The starting design is a 79-residue minibinder modelled against a DUF1840 domain-containing protein from Betaproteobacteria.

Target sequence: MLYKFKSKAAGDVIMTGPIGDAVLRTMGKEPGAKGIVLPADMPGAIAALESAVLAEEQARQQAEADARADGKTLPPREGVSLRQRAWPLVEMMKRAHAADEEIVWGV

Starting design: SNLSKDDMEFVVVQYYTYELKKIPDEDELDKIADILLDAIKETKDADEAERRVRRELKKLKKPELIEPFANKVVKIKRQ

The predicted pose of the binder on its target:
Amino acid sequence: MLYKFKSKAAGDVIMTGPIGDAVLRTMGKEPGAKGIVLPADMPGAIAALESAVLAEEQARQQAEADARADGKTLPPREGVSLRQRAWPLVEMMKRAHAADEEIVWGV
Amino acid sequence: SNLSKDDMEFVVVQYYTYELKKIPDEDELDKIADILLDAIKETKDADEAERRVRRELKKLKKPELIEPFANKVVKIKRQ
């Protein structure tokens, strides 16, 4: 399943089902085949995603610090970070909020 | 490598969205992500991975994907 997030304020944002589910849960929205983010809810959703991104980065920094204290280094991160996964929707919400436009999917 | 199928699908979807301005077919997305992941995991070095990506994307008749994803896979293998 592919999520296709749409707004009059921005180009479409496409996510695979698992990524879209995780991003929606993180911003406090119920995952599902259809939904909406109203402009009034966008600041809170953006803050929730940005807070989760910072938490992931801080956890990585702490793990790197712990490894150095043990005389080691962690291998480079190979996977896609939450910052990268969330970025397109965060940008869409910033534009949609500024334009007073909703974001919808599955409709 | 600890890269997942979801990581590769993300990379492919981003390229389609921002560079090709289109939505990939779900079956093609699955095949492309497997090609990239298999090249990273099943080859011994970056040169072999590059050759495999080029060959497999040519078989899928996706020449527009060859250079960007061959380069991406080489970069990952050389880390």
């Amino acid at each position: 399943m592919l999520y296709k997030f749409k707004s009059k304020a921005a180009g479409d944002v496409i996510m695979t089902g698992p990524i879209g589910d995780a991003v929606l849960r993180t911003m406090g929205k119920e995952p599902g085949a259809k939904g909406i983010v109203l402009p009034a809810d966008m600041p809170g959703a953006i803050a929730a995603l940005e807070s989760a991104v910072l938490a992931e980065e801080q956890a990585r920094q702490q793990a790197e610090a712990d490894a150095r204290a043990d005389g080691k280094t962690l291998p480079p991160r190979e996977g896609v970070s939450l910052r990268q996964r969330a970025w397109p929707l965060v940008e869409m919400m910033k534009r949609a909020h500024a334009a007073d436009e909703e974001i919808v999917w599955g409709v | 490598s600890n890269l997942s199928k979801d990581d590769m699908e993300f990379v492919v979807v981003q390229y389609y969205t921002y560079e090709l301005k289109k939505i990939p077919d779900e079956d093609e997305l699955d095949k492309i992500a497997d090609i990239l992941l298999d090249a990273i995991k099943e080859t011994k070095d970056a040169d072999e991975a590059e050759r495999r990506v080029r060959r497999e994307l040519k078989k899928l008749k996706k020449p527009e994907l060859i250079e960007p994803f061959a380069n991406k896979v080489v970069k990952i293998k050389r880390q």

All the structures here come from computation, and each change in binding is a prediction, with no measurement behind it.

The binder's opening loop lies against the target's Glu78, with hydrogen bonds from Ser1 and the backbone of Asn2, and packing from Leu3. In the binder's first helix, Asp7 forms a salt bridge with the target's Arg85, while Phe10 rests against the target's Ile19, Val80, Gln84 and Arg85. Binder residues Glu9 and Val13 meet a target strand at Thr16 and Ile14, respectively. Farther along, the binder's Ile23 covers the target's Lys4 and Ile14, and its Glu26 reaches the target's N-terminus.

The first mutant, E26M+L29T, is predicted to destabilize the complex severely. Both positions lie in the binder's second helix, where Glu26 packs against the target's Met1 and Leu2 and hydrogen-bonds to their backbone, and Leu29 only grazes the target's Leu2 and Thr16. The mutant has no reliable binding pose. Methionine cannot replace a carboxylate's hydrogen bonds, but either substitution could be responsible.

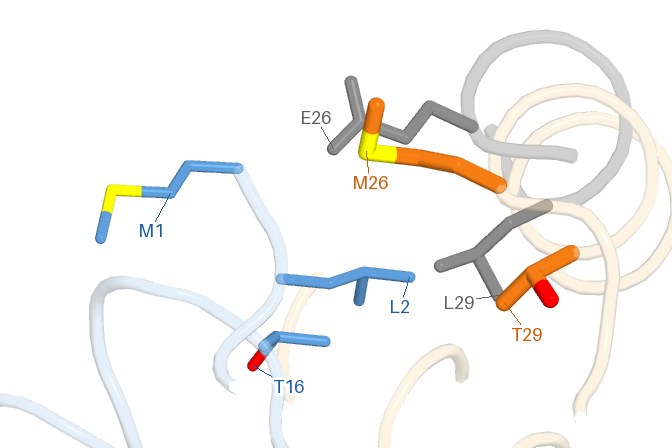
E26M+L29T near the target's Met1, Leu2 and Thr16, with old side chains in gray, new ones in orange and target residues in blue. Each close-up shows one of several predicted models, with close polar atoms joined by dashes; the text counts only contacts that most of the models share.

E26N, on its own, is far inferior to the starting design by the score. Again the model cannot place the binder with confidence. Asparagine can form hydrogen bonds, but it is shorter than glutamate and uncharged, so it may be unable to hold the backbone of the target's Met1 and Leu2.

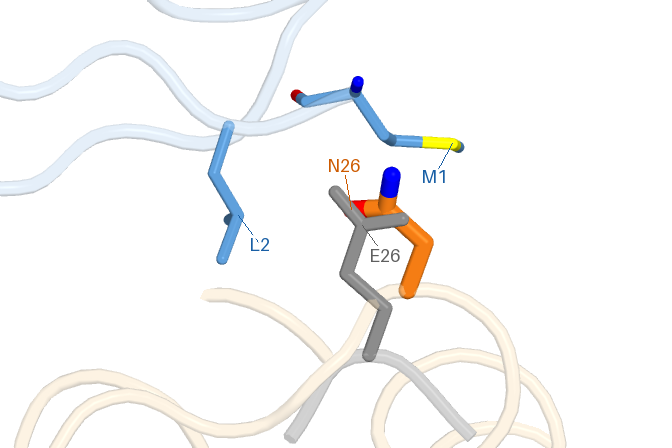
E26N beside the target's Met1 and Leu2.

V13I, in the first helix, is predicted to boost binding. Like valine, isoleucine packs against the target's Ile14, and its extra carbon plausibly gives a snugger hydrophobic fit. The gain comes even though the binder's Phe10 loses touch with the target's Ile19, and its Glu26 gives up the hydrogen bond to Leu2. This mutant becomes the best design so far.

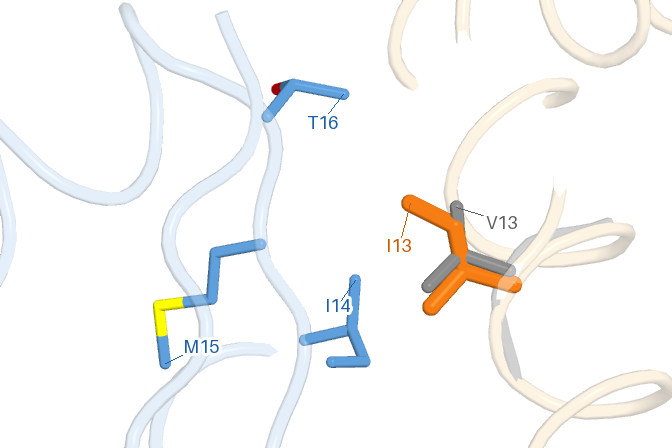
V13I with the target's Ile14, Met15 and Thr16.

At the same position, I13S is predicted to be very harmful. The packing against the target's Ile14 gives way to a complex with no well-defined arrangement. Serine is small and polar, and probably leaves bare a nonpolar surface that both valine and isoleucine can cover.

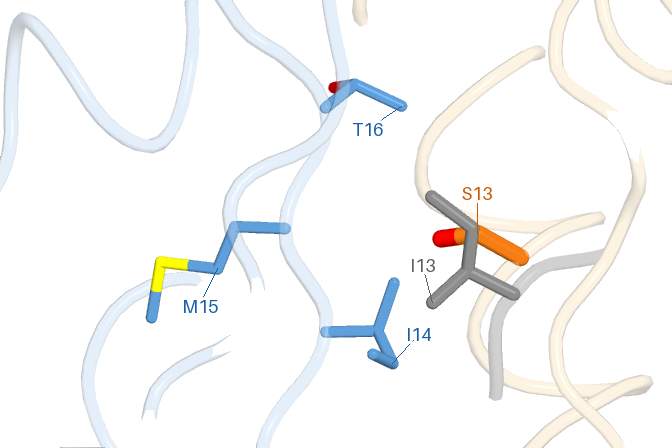
I13S with the target's Ile14, Met15 and Thr16.

I23D, in the loop between the binder's first two helices, is predicted to stabilize the complex. Isoleucine simply packs against the target's Lys4 and Ile14. Aspartate keeps the Ile14 contact and forms a salt bridge with Lys4, which appears to outweigh the cost of approaching the target's like-charged Asp12. The best design so far now carries V13I+I23D.

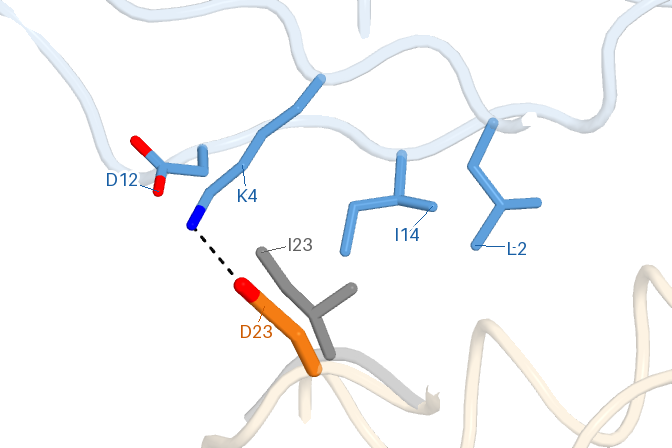
I23D among the target's Leu2, Lys4, Asp12 and Ile14.

The mutant E26Y is inferior to that design by the score. Tyrosine still packs against the target's Met1 and Leu2, but glutamate's hydrogen bond to the Met1 backbone disappears. Covering the same residues with a ring does not seem to make up for that polar contact.

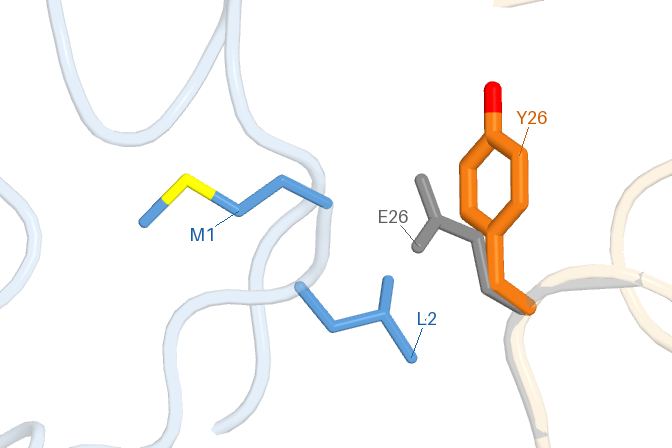
E26Y beside the target's Met1 and Leu2.

D6F, in the first helix, is predicted to diminish binding sharply. Aspartate sits against the target's Ile19, and phenylalanine touches both Ile19 and Pro18. A ring would seem well suited to these nonpolar neighbours, so the contacts leave the loss unexplained. Touching more of the target need not improve a design.

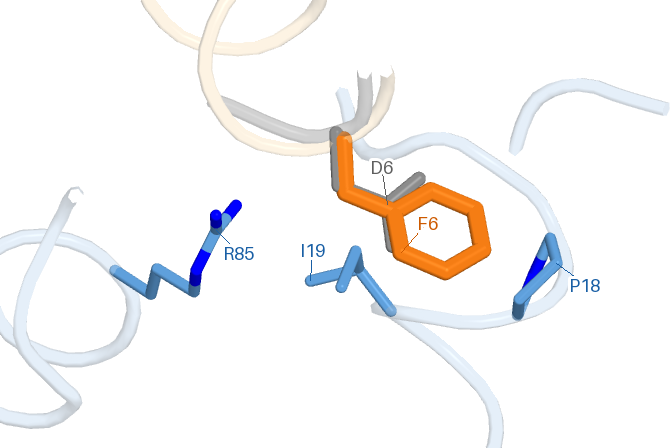
D6F near the target's Pro18, Ile19 and Arg85.

One helical turn along, F10N is predicted to be highly destabilizing. The binder's Phe10 lies against the target's Val80 and the helical residues Gln84 and Arg85, whose side chains offer hydrocarbon stretches beneath their polar tips. With asparagine there is no dependable pose, suggesting that a small amide cannot stand in for the ring's broad surface.

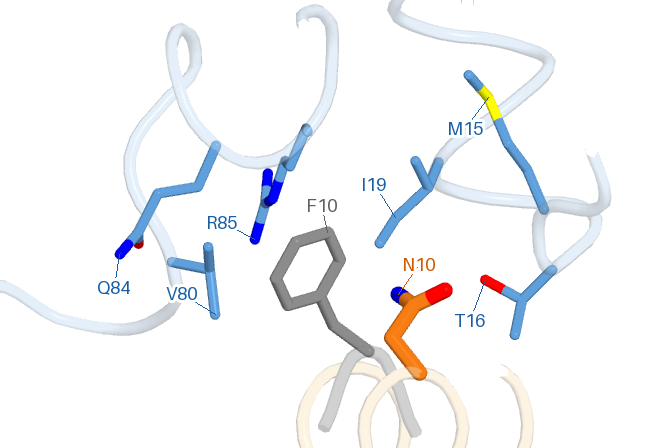
F10N amid target residues including Ile19, Val80, Gln84 and Arg85.

With E26K, binding is predicted to diminish. Lysine retains packing against the target's Leu2 but loses both the packing and the hydrogen bond with Met1. Its amine can only donate hydrogen bonds, so it cannot take over glutamate's likely role of accepting one from the backbone.

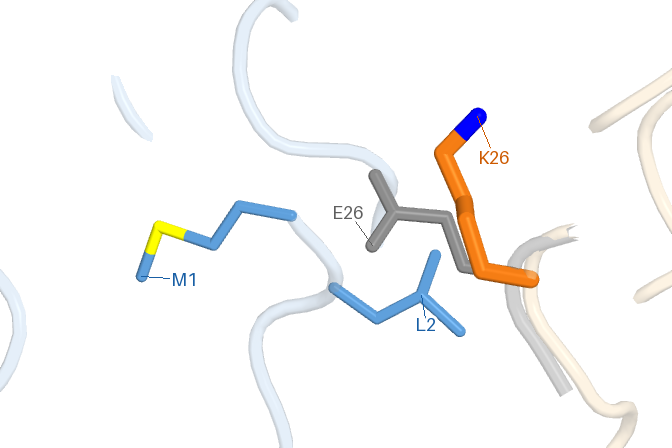
E26K beside the target's Met1 and Leu2.

The double mutant E9D+F10L is much inferior to the best design so far by the score. Beforehand, Glu9 packs against the target's Thr16, and Phe10 against Val80, Gln84 and Arg85; afterwards, the binder's placement is uncertain. Each substitution preserves charge or hydrophobicity while shrinking the side chain. Lost reach may be the problem, though their separate effects are unknown.

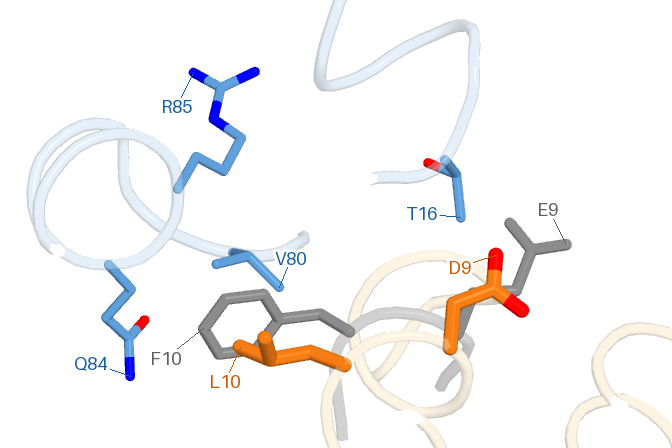
E9D+F10L with the target's Thr16, Val80, Gln84 and Arg85.

L3S+E26K is predicted to do great harm. It alters both the loop residue that packs against the target's Glu78 and the glutamate that holds the target's Met1, and no convincing pose emerges. Since E26K alone costs less and keeps a pose, losing the binder's Leu3 probably adds to the damage, although L3S is not tested separately.

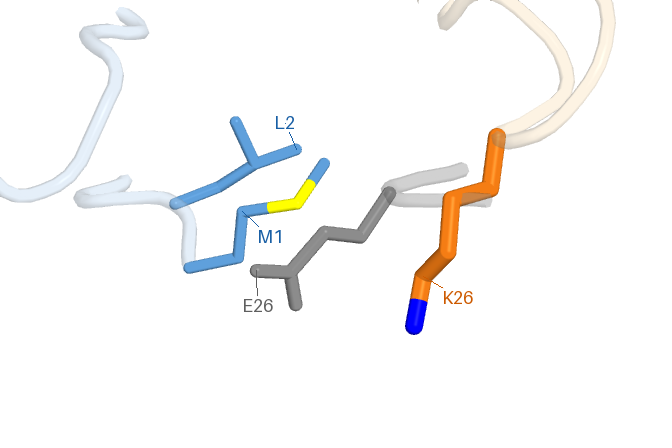
The E26K substitution of L3S+E26K, beside the target's Met1 and Leu2.

S1K, at the very start of the binder, is predicted to be harmful. Serine hydrogen-bonds to the target's Glu78, whereas lysine only packs against it. Opposite charges might suggest a salt bridge, but none appears, perhaps because the long, flexible side chain does not bring its amine to the right spot.

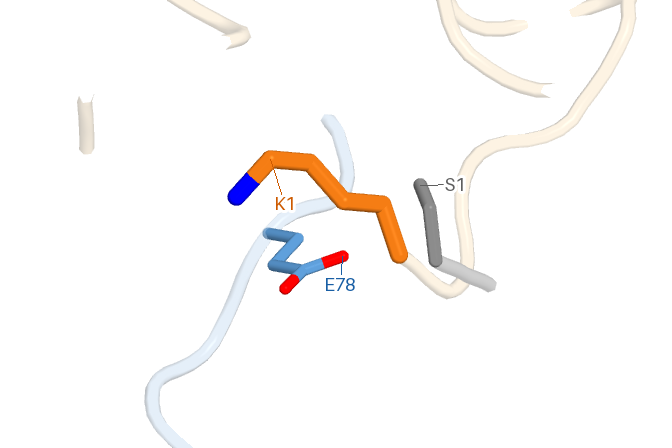
S1K next to the target's Glu78.

D7F is predicted to destabilize the complex greatly. The binder's Asp7 packs against the target loop at Gly79 and Val80, hydrogen-bonds to the Val80 backbone and pairs with Arg85. Phenylalanine can supply neither polar interaction and is much bulkier, which may be why the model finds no trustworthy pose.

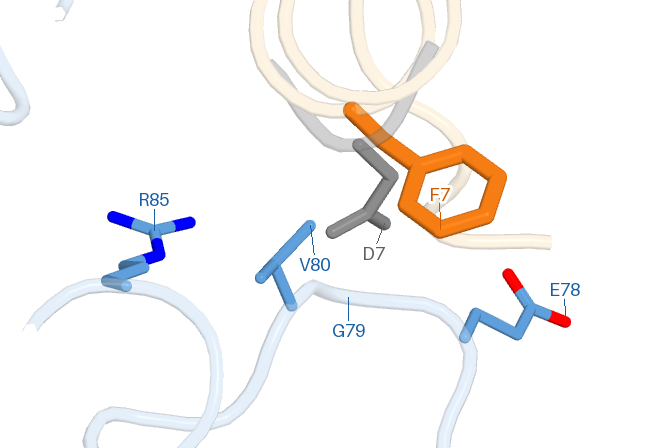
D7F with the target's Glu78, Gly79, Val80 and Arg85.

D6S+V11Y, both in the first helix, is superior to the best design so far by the score. Where Asp6 rested against the target's Ile19, Ser6 hydrogen-bonds to Arg85. Where Val11 made no consistent contact, the longer Tyr11 reaches the target's Val80. Either new interaction could account for the gain, or both could contribute. The pair is carried forward alongside V13I and I23D.

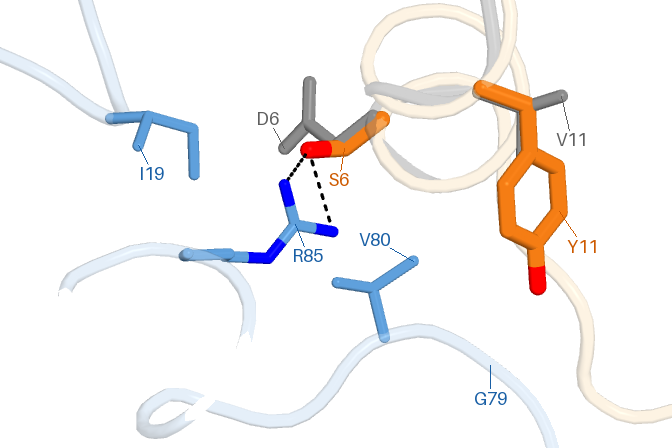
D6S+V11Y with the target's Ile19, Gly79, Val80 and Arg85.

S6F+I13F is predicted to diminish binding drastically. It replaces the serine bonded to the target's Arg85 and the isoleucine packed against Ile14, and the complex no longer has a credible pose. Phenylalanine at position 6 has already fared badly alone, so this result cannot show whether position 13 would accept a ring.

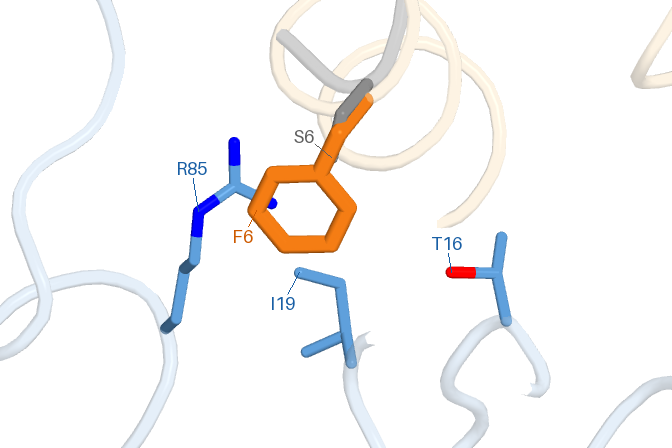
S6F from the S6F+I13F mutant, laid onto the earlier design's pose near the target's Thr16, Ile19 and Arg85.

D7E is predicted to be very harmful. Glutamate keeps the negative charge and still packs against the target's Gly79 and Val80, yet both the backbone hydrogen bond and the Arg85 salt bridge vanish. The binder's Leu3 also loses contact with the target's Glu78. One extra methylene apparently puts the carboxylate out of position, so this site seems to need the right length as well as the right charge.

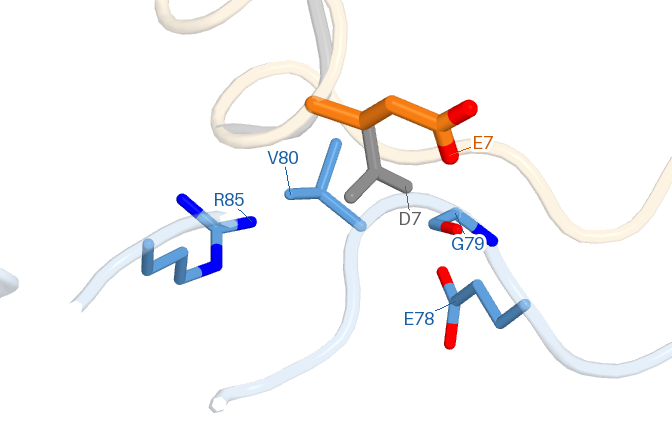
D7E with the target's Glu78, Gly79, Val80 and Arg85.

D23L is inferior to the best design so far by the score. Leucine packs against the target's Lys4 and Ile14, as the original isoleucine did, but gives up the salt bridge with Lys4. Both hydrophobic residues fare worse than aspartate, which supports charge pairing as the source of its advantage.

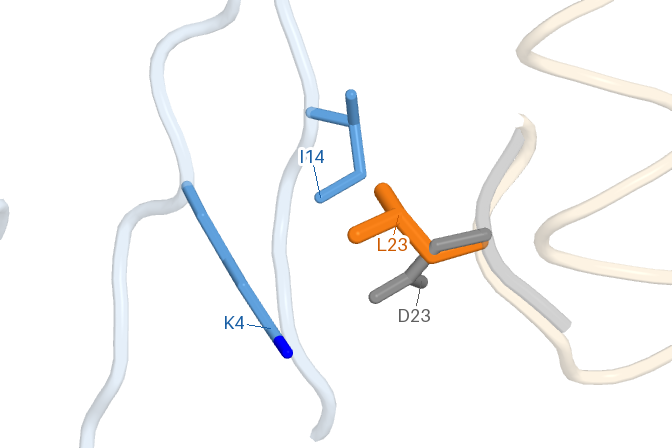
D23L with the target's Lys4 and Ile14.

The best design overall carries D6S+V11Y+V13I+I23D. It is far superior to the starting design by the score, and its interface is modelled with confidence.

Final design: SNLSKSDMEFYVIQYYTYELKKDPDEDELDKIADILLDAIKETKDADEAERRVRRELKKLKKPELIEPFANKVVKIKRQ

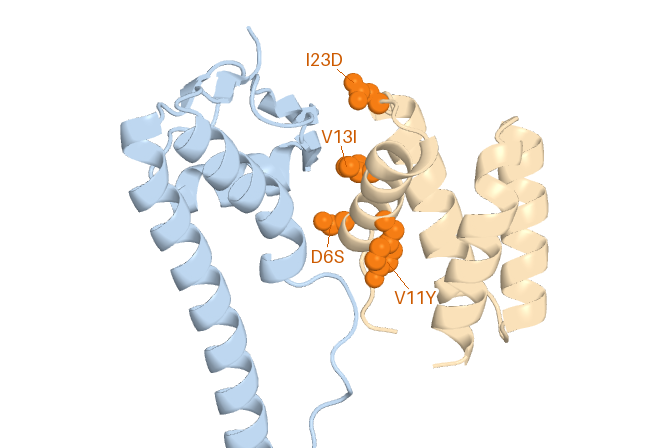
The whole final complex, with the target in pale blue, the binder in pale orange and the side chains that differ from the start as orange spheres.

For this target, the predictions favor a binder whose first helix combines precisely placed polar groups with well-fitted hydrophobic ones. Position 7 needs aspartate, which engages both the target's Arg85 and its Val80 backbone. Position 10 does best with a broad ring against Val80, Gln84 and Arg85, and position 13 with a branched hydrophobic side chain against Ile14, isoleucine ahead of valine. Serine at position 6 and tyrosine at position 11 are favored as a pair, reaching Arg85 and Val80.

Beyond that helix, the predictions favor acidic side chains facing the start of the target chain: aspartate at position 23 for Lys4, and glutamate at position 26 for the Met1 backbone. The binder's opening loop does best keeping Ser1, and probably Leu3, against the target's Glu78.

The changes to avoid are small polar residues at positions 10 and 13, phenylalanine at position 6 or 7, and substitutions that trade a hydrogen bond or salt bridge for packing alone, as at positions 1, 23 and 26. Even a swap that preserves charge, such as glutamate for Asp7, can carry a large predicted cost.